The binder covered a largely hydrophobic surface of N(4)-acetylcytidine amidohydrolase, formed by two helical stretches and the loops beside them. Aromatic side chains and a methionine lay there alongside a few charged residues. The design was a 71-residue minibinder, and each variant was compared with the baseline, meaning the best design up to that point. All structures and outcomes here were computed, and none was checked by experiment.

Target sequence: MYSCITFFQRLERSILSGNKTATIRDKSDSHYLVGQMLDACTHEDNRKMCQIEILSIEYVTFSELNRAHANAEGLPFLFMLKWIVRKIYPTSNDLFFISFRVVTIDIL

Starting binder sequence: SKEEGEELIREFSEYLDKLRQKLQALKRSGNLTPKQAIQLKAVKAAQPWMKIQYGDDFGEAAAAEEEEEEQ

Here is the predicted structure of the unmutated complex.
């Protein structure tokens, strides 16, 4: 049984380009391990975009979110991150900042 | 679903529009604080950034509206 982590399809370019290097999840979607390799799939149709490696998992509260968190999410400003987090997780204050890298496909 | 992802971006675009309008009204009435001025600059930069990152339809209306407000 293998694991898959989902992202909205519109994030694919940001993930593949390396602009988005982290994702914020609440407790219900935070059961990953550092070093774990996962398929990153589109939320809309469950299509594999790439494979990622989990680099770190940090507990943060909503009020502790800062601009560095937003930038890692691929967003230029903190208020954008806070809006999105509250839209997806309207009642969660306990969040997990999960850093990852795209696993480069080795041609040879 | 695909419709859910598109709706989220649409809602965010609407949020940015409403926030920009509020801050611009405060600016016109002379009630914009320095913190709000920083926020207004960020919102005005975020709208075209959204178009670049997330595609065609959501950012163009914001950019056109921004031109009008600069008059």

## Variant 1: A42Q

The predicted effect of A42Q, in the binder's second helix, was positive. The starting design could not be placed reliably on the target, whereas the variant settled with Gln42 against the target's Phe77 and Phe79. Glutamine reaches farther than alanine, and its methylenes and flat amide can lie along aromatic rings, which may have helped define the pose. This became the baseline.

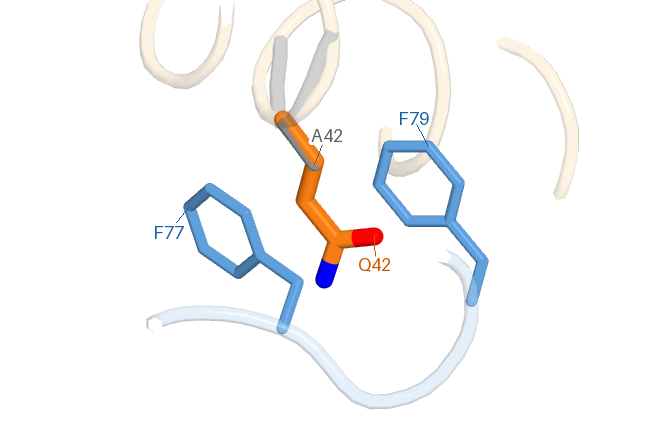
A42Q beside the target's Phe77 and Phe79, with the old side chain in gray, the new one in orange and target residues in blue. Each close-up shows one of several predicted models, with close polar atoms joined by dashes; a bond that most other predictions lack is treated as absent in the text.

## Variant 2: Y15S/Q42M

Y15S/Q42M had a strongly negative predicted effect. In the baseline, Tyr15 in the binder's first helix rested on the target's Phe79 and Trp83, while Gln42 met Phe77 and Phe79. With both replaced, the binder no longer had a dependable pose. Serine cannot cover the area of an aromatic ring, making it a plausible culprit, but its effect could not be separated from that of the methionine.

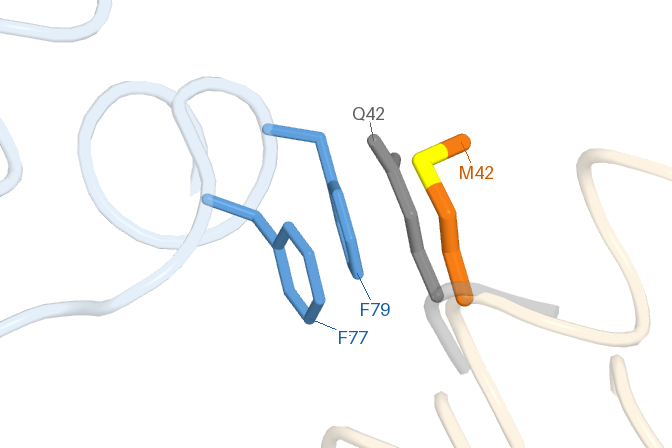
The Q42M swap with the target's Phe77 and Phe79.

## Variant 3: F12V

For F12V, in the first helix, the prediction was negative. The binder's Phe12 had lain against the target's Met80, Trp83 and Ile84, and with valine the placement became uncertain. Valine is hydrophobic too, but it is short and branches near the backbone, so it probably could not reach across this patch.

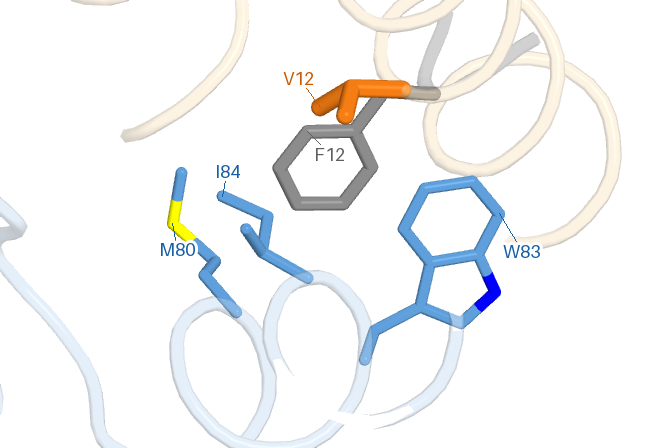
F12V near the target's Met80, Trp83 and Ile84.

## Variant 4: F12M

F12M came out positive in the prediction. The binder's Met12 kept contact with the target's Trp83 and Ile84, though not with Met80, so the gain did not come from touching more residues. Taken with the valine result, this suggested that the position needed hydrophobic reach, and that a flexible chain fitted more comfortably than a rigid ring. Met12 was carried forward.

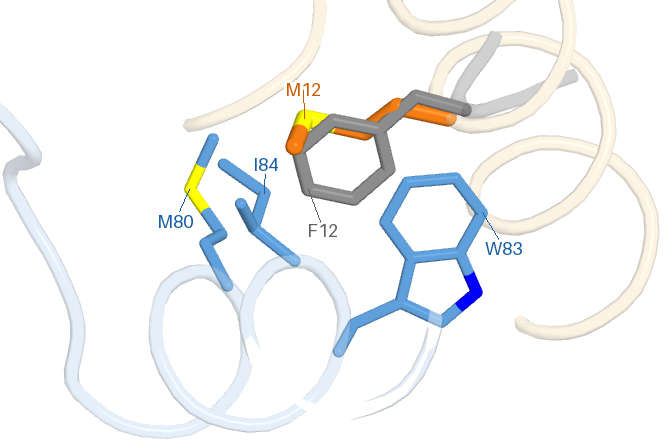
F12M alongside the target's Met80, Trp83 and Ile84.

## Variant 5: E6M/L16N

Two first-helix swaps, E6M/L16N, gave a large negative predicted effect. The binder's Glu6 had formed a salt bridge with the target's Arg10, and methionine found no lasting contact in its place. Leu16 had leaned on the target's Phe79, which the more polar asparagine only grazed. The binder's Tyr15 also lost Phe79, although Met12 picked up Met80. Either the missing charge pair or the thinner cover over Phe79 could have been responsible.

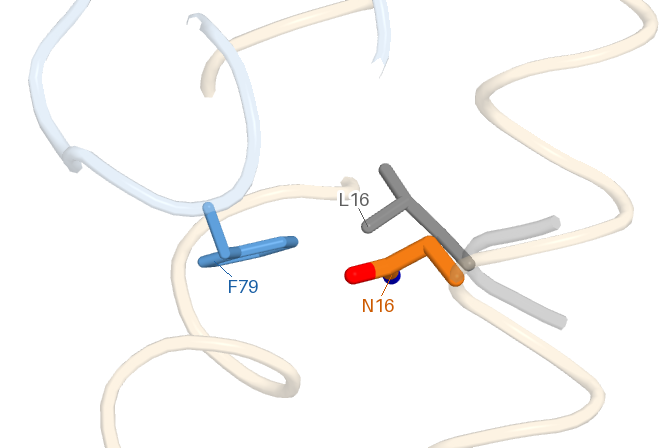
The L16N swap next to the target's Phe79.

## Variant 6: E3L/Y15F

With E3L/Y15F, the predicted effect was positive. Glu3, in the binder's N-terminal loop, had no consistent partner, while Leu3 lay against the target's Lys87, whose long aliphatic stem offers a nonpolar surface. The binder's Phe15 met the target's Phe79 and Trp83 just as tyrosine had, so those contacts did not need the hydroxyl. Both swaps entered the baseline, with their separate contributions unknown.

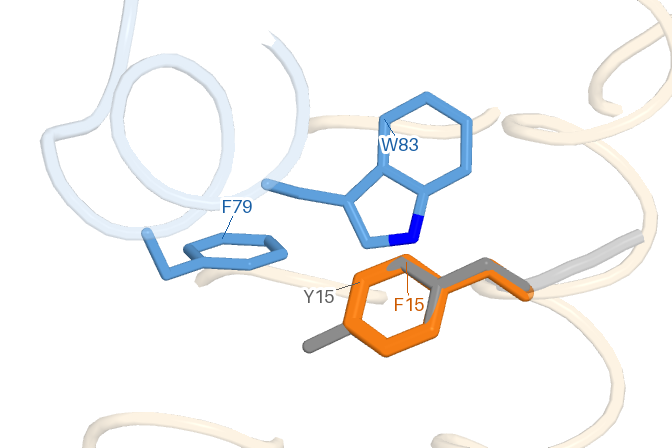
Y15F with the target's Phe79 and Trp83.

## Variant 7: S1F/L8E

The prediction for S1F/L8E was sharply negative, and the pose shifted. Ser1, at the binder's tip, had been free of steady contacts. Phe1 made backbone hydrogen bonds to the target's Thr23 and Glu73 and nestled among Glu73, Leu75, Leu81, Ile84, Val85 and Ile88. The binder's Lys2 and Leu3 found new partners too.

In the first helix, however, Leu8 had sat against the target's Trp83 and Lys87, and glutamate hardly reached either. The binder's Leu19 and Gln42 also came off Phe79. The many new contacts at the tip apparently could not compensate for a disturbed central interface.

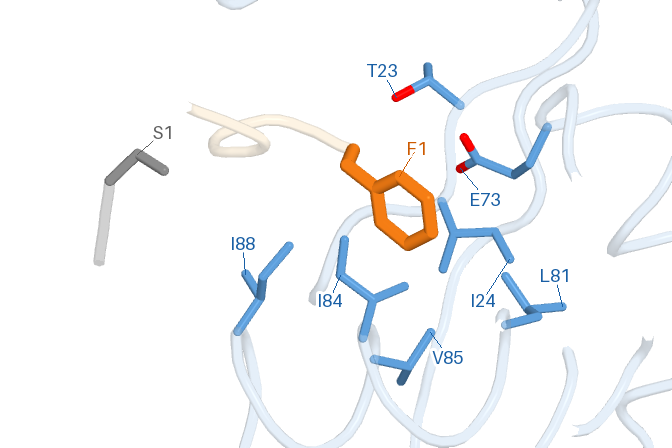
S1F among the target's Thr23, Glu73, Leu81, Ile84, Val85 and Ile88, with the old binder overlaid on the new pose.

## Variant 8: L8Q

On its own, L8Q had a strongly negative predicted effect. Leucine's contact with the target's Trp83 and Lys87 gave way to glancing touches on Phe8, Trp83 and Ile88. The binder's Gln42 lost Phe79, while Trp49 gained the target's Gly74. This single swap showed that binder position 8 mattered. Since neutral glutamine and charged glutamate both appeared in poor variants, the likely requirement was a nonpolar side chain against the tryptophan.

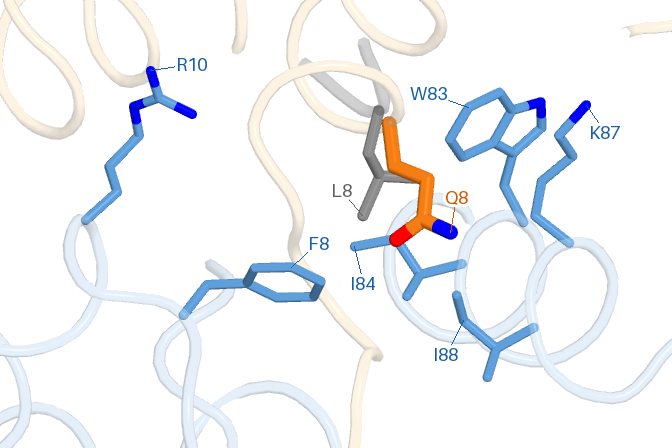
L8Q surrounded by the target's Phe8, Arg10, Trp83, Ile84, Lys87 and Ile88.

## Variant 9: E4D/E11I/Q39M

E4D/E11I/Q39M was negative in its predicted effect. The binder's Asp4, like Glu4 before it, only brushed the target's Phe8. In the first helix, Ile11 retained contact with the target's Trp83 but could not form the salt bridge that Glu11 had made to Lys87. In the second, Met39 lay more fully on the target's Phe79 than glutamine had, and elsewhere the binder's Glu6 paired with Arg10. With gains and losses mixed, the contacts did not single out a cause.

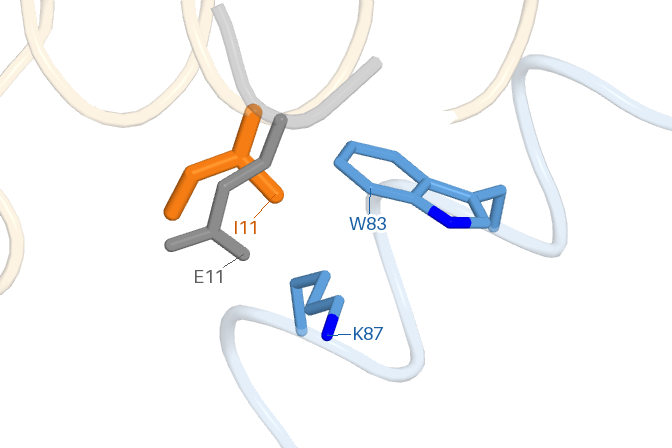
The E11I swap beside the target's Trp83 and Lys87.

## Variant 10: E4T/I9S/D17T

A positive predicted effect followed from E4T/I9S/D17T. The binder's Thr4 rested on the target's Glu44, where Glu4 had merely skimmed Phe8. In the first helix, position 9 stayed marginal to the target's Arg10, and position 17 made no steady contact before or after.

The N-terminus also engaged a target loop. The binder's Lys2 lay against His43 and hydrogen-bonded to its backbone, and the backbone of Gly5 bonded to Glu44, although Leu19 lost the target's Phe79. Removing a negative charge may have let this segment approach the acidic Glu44, but no swap was tried alone. All three were kept.

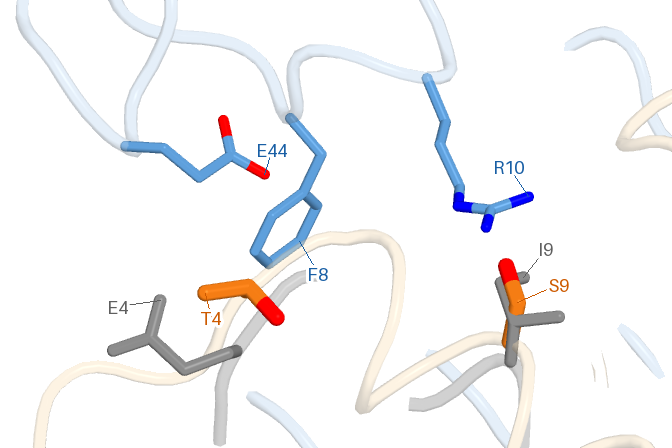
E4T and I9S with the target's Phe8, Arg10 and Glu44.

## Variant 11: L16E/T33S/A46G

L16E/T33S/A46G produced a large negative predicted effect, along with a shifted pose. The binder's Leu16 had touched the target's Phe79, and Ala46 in the second helix had fitted against Phe77 and Met80. Neither replacement held a contact, and loop position 33 stayed uninvolved. The binder's Leu19 regained Phe79, but its Lys2 lost the hydrogen bond to His43, Thr4 left Glu44 and Leu8 left Lys87. Removing nonpolar contacts from both helices probably unseated the binder.

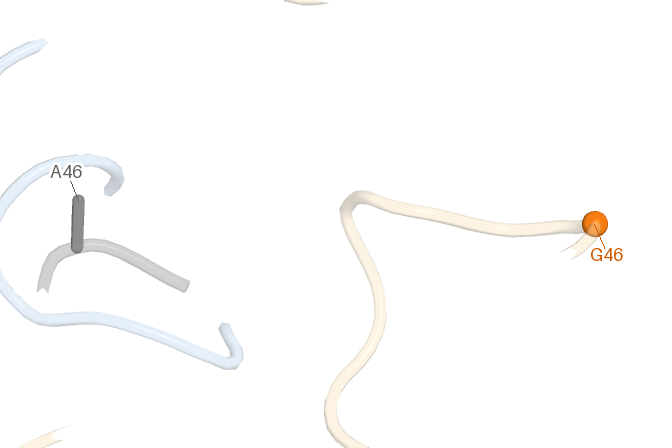
A46G with the old binder overlaid on the new pose and no target residue near enough to draw.

## Variant 12: F58Y

The predicted effect of F58Y was essentially neutral. Neither ring at this binder loop position made steady contact with the target, so the added hydroxyl had no evident partner there. The binder's Met50 lost contact with the target's Met80 without an apparent cost. The baseline kept Phe58.

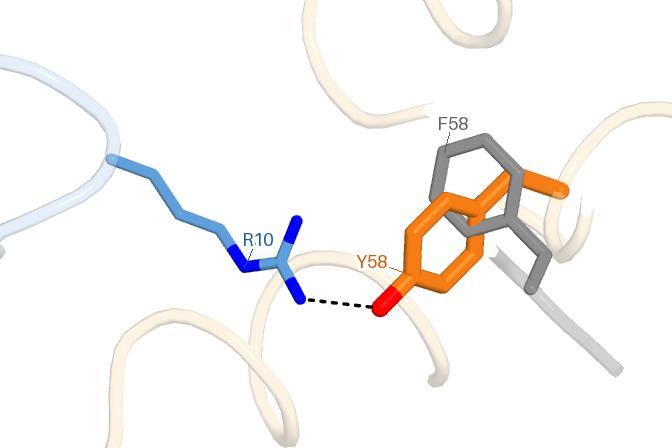
F58Y and the target's Arg10.

## Variant 13: L16E/L32I/E66A

For L16E/L32I/E66A, the predicted effect was heavily negative. Binder loop positions 32 and 66 had no regular target contact before or after. Glu16 only grazed the target's Phe79 and Met80, and the return of the binder's Leu19 to Phe79 did not rescue the design. Suspicion fell on placing a carboxylate beside a hydrophobic patch. Every variant with a polar residue at position 16 had fared badly, though each carried other swaps.

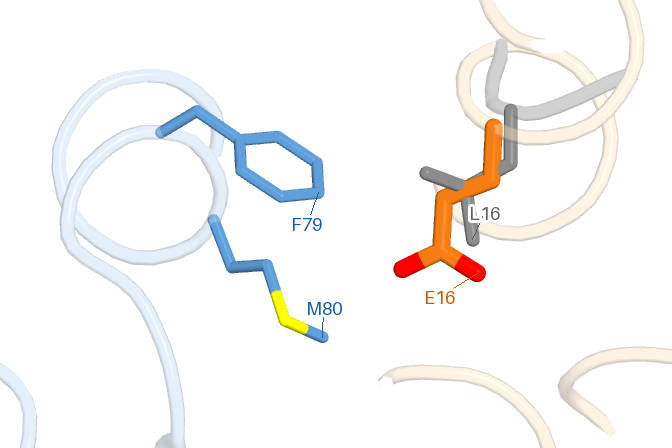
L16E near the target's Phe79 and Met80.

## Variant 14: E11A/A46G

The pair E11A/A46G was strongly negative in the prediction. The binder's Ala11 still touched the target's Trp83 but gave up the Lys87 salt bridge. Gly46 made only faint contact with the target's Pro76, Phe77 and Met80, where alanine had sat snugly on the latter two. The binder's Trp49 lost Met80 and gained Gly74, and Gln53 formed hydrogen bonds to the target's Ser14 and the Gly74 backbone. Glycine removes a methyl group and tends to destabilize helices, either of which could have hurt here.

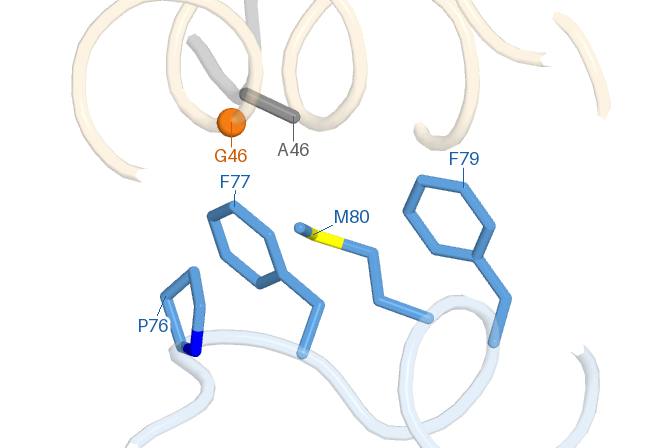
A46G facing the target's Pro76, Phe77, Phe79 and Met80.

## Variant 15: E11A/Q39H/P48R

E11A/Q39H/P48R left the prediction about unchanged. The binder's Ala11 again kept the target's Trp83 without bridging to Lys87. In the second helix, His39 gained a fuller contact with the target's Phe79 while Gln42 lost its own, and position 48 remained unengaged. The salt bridge therefore looked dispensable, which pointed toward Gly46 as the main problem in the previous variant, although the other swaps here might have masked a cost. None was adopted.

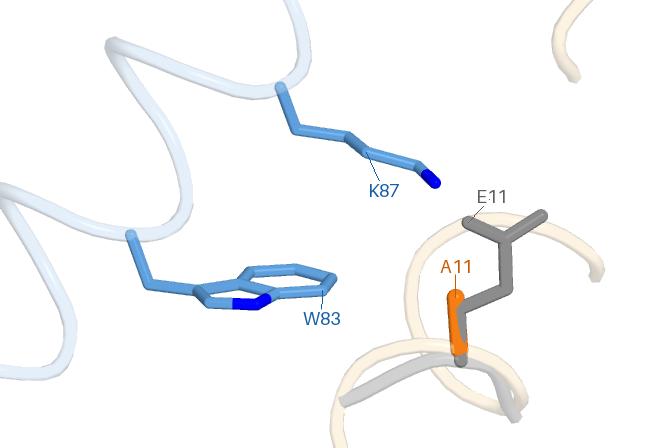
E11A with the target's Trp83 and Lys87.

## Variant 16: M50E

M50E, in the second helix, carried a large negative predicted effect. The binder's Met50 had rested on the target's Met80, while glutamate made only a fleeting contact with Arg10. The binder's Thr4 lost Glu44 and Gln42 lost Phe79, as Leu19 regained it. Because the contact between the two methionines had vanished harmlessly with F58Y, the damage may have come more from introducing a charge beside the hydrophobic patch.

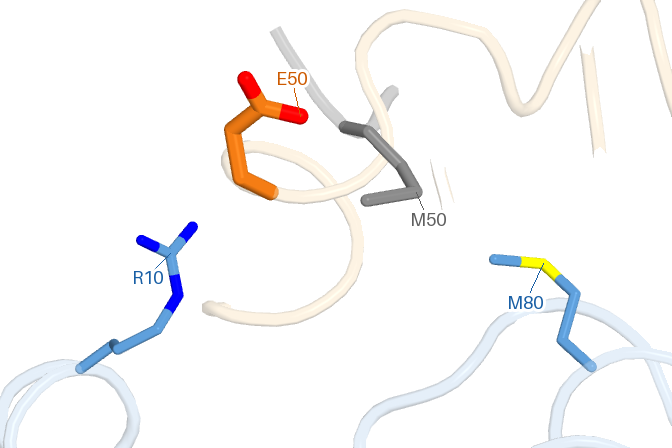
M50E with the target's Arg10 and Met80.

## The final design and what the target favored

The best design was variant 10, which carried E3L/E4T/I9S/F12M/Y15F/D17T/A42Q relative to the start. The combined predicted effect was strongly positive, and the interface was modelled with confidence.

Final binder sequence: SKLTGEELSREMSEFLTKLRQKLQALKRSGNLTPKQAIQLKQVKAAQPWMKIQYGDDFGEAAAAEEEEEEQ

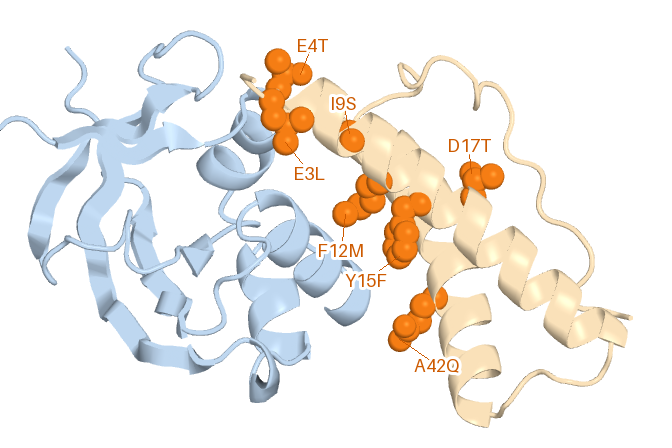
The final complex, with the target in pale blue, the binder in pale orange and side chains that differ from the start as orange spheres.

The predictions favored two helices covering the target's Phe77, Phe79, Met80, Trp83 and Ile84. On the binder's first helix, that meant leucine at 8 against Trp83, a long, flexible hydrophobe at 12 across Met80, Trp83 and Ile84, an aromatic ring at 15 over Phe79 and Trp83, and leucine at 16 on Phe79. On the second, they favored glutamine at 42 against both phenylalanines, alanine at 46 close to Phe77 and Met80, and nonpolar methionine at 50. The binder's Val43, Ala45 and Trp49 extended this cover but were never varied.

Polar contacts lay around the rim, where the binder's N-terminus met the target's His43 and Glu44, Glu11 paired with Lys87, and the Tyr54 backbone bonded to Arg10. The single swaps argued most clearly against a polar residue at binder position 8, a short branched one at 12 and an acid at 50. Combined swaps also cautioned against serine at 15, polar residues at 16 and glycine at 46. New peripheral contacts did not rescue the variants that disrupted the hydrophobic center.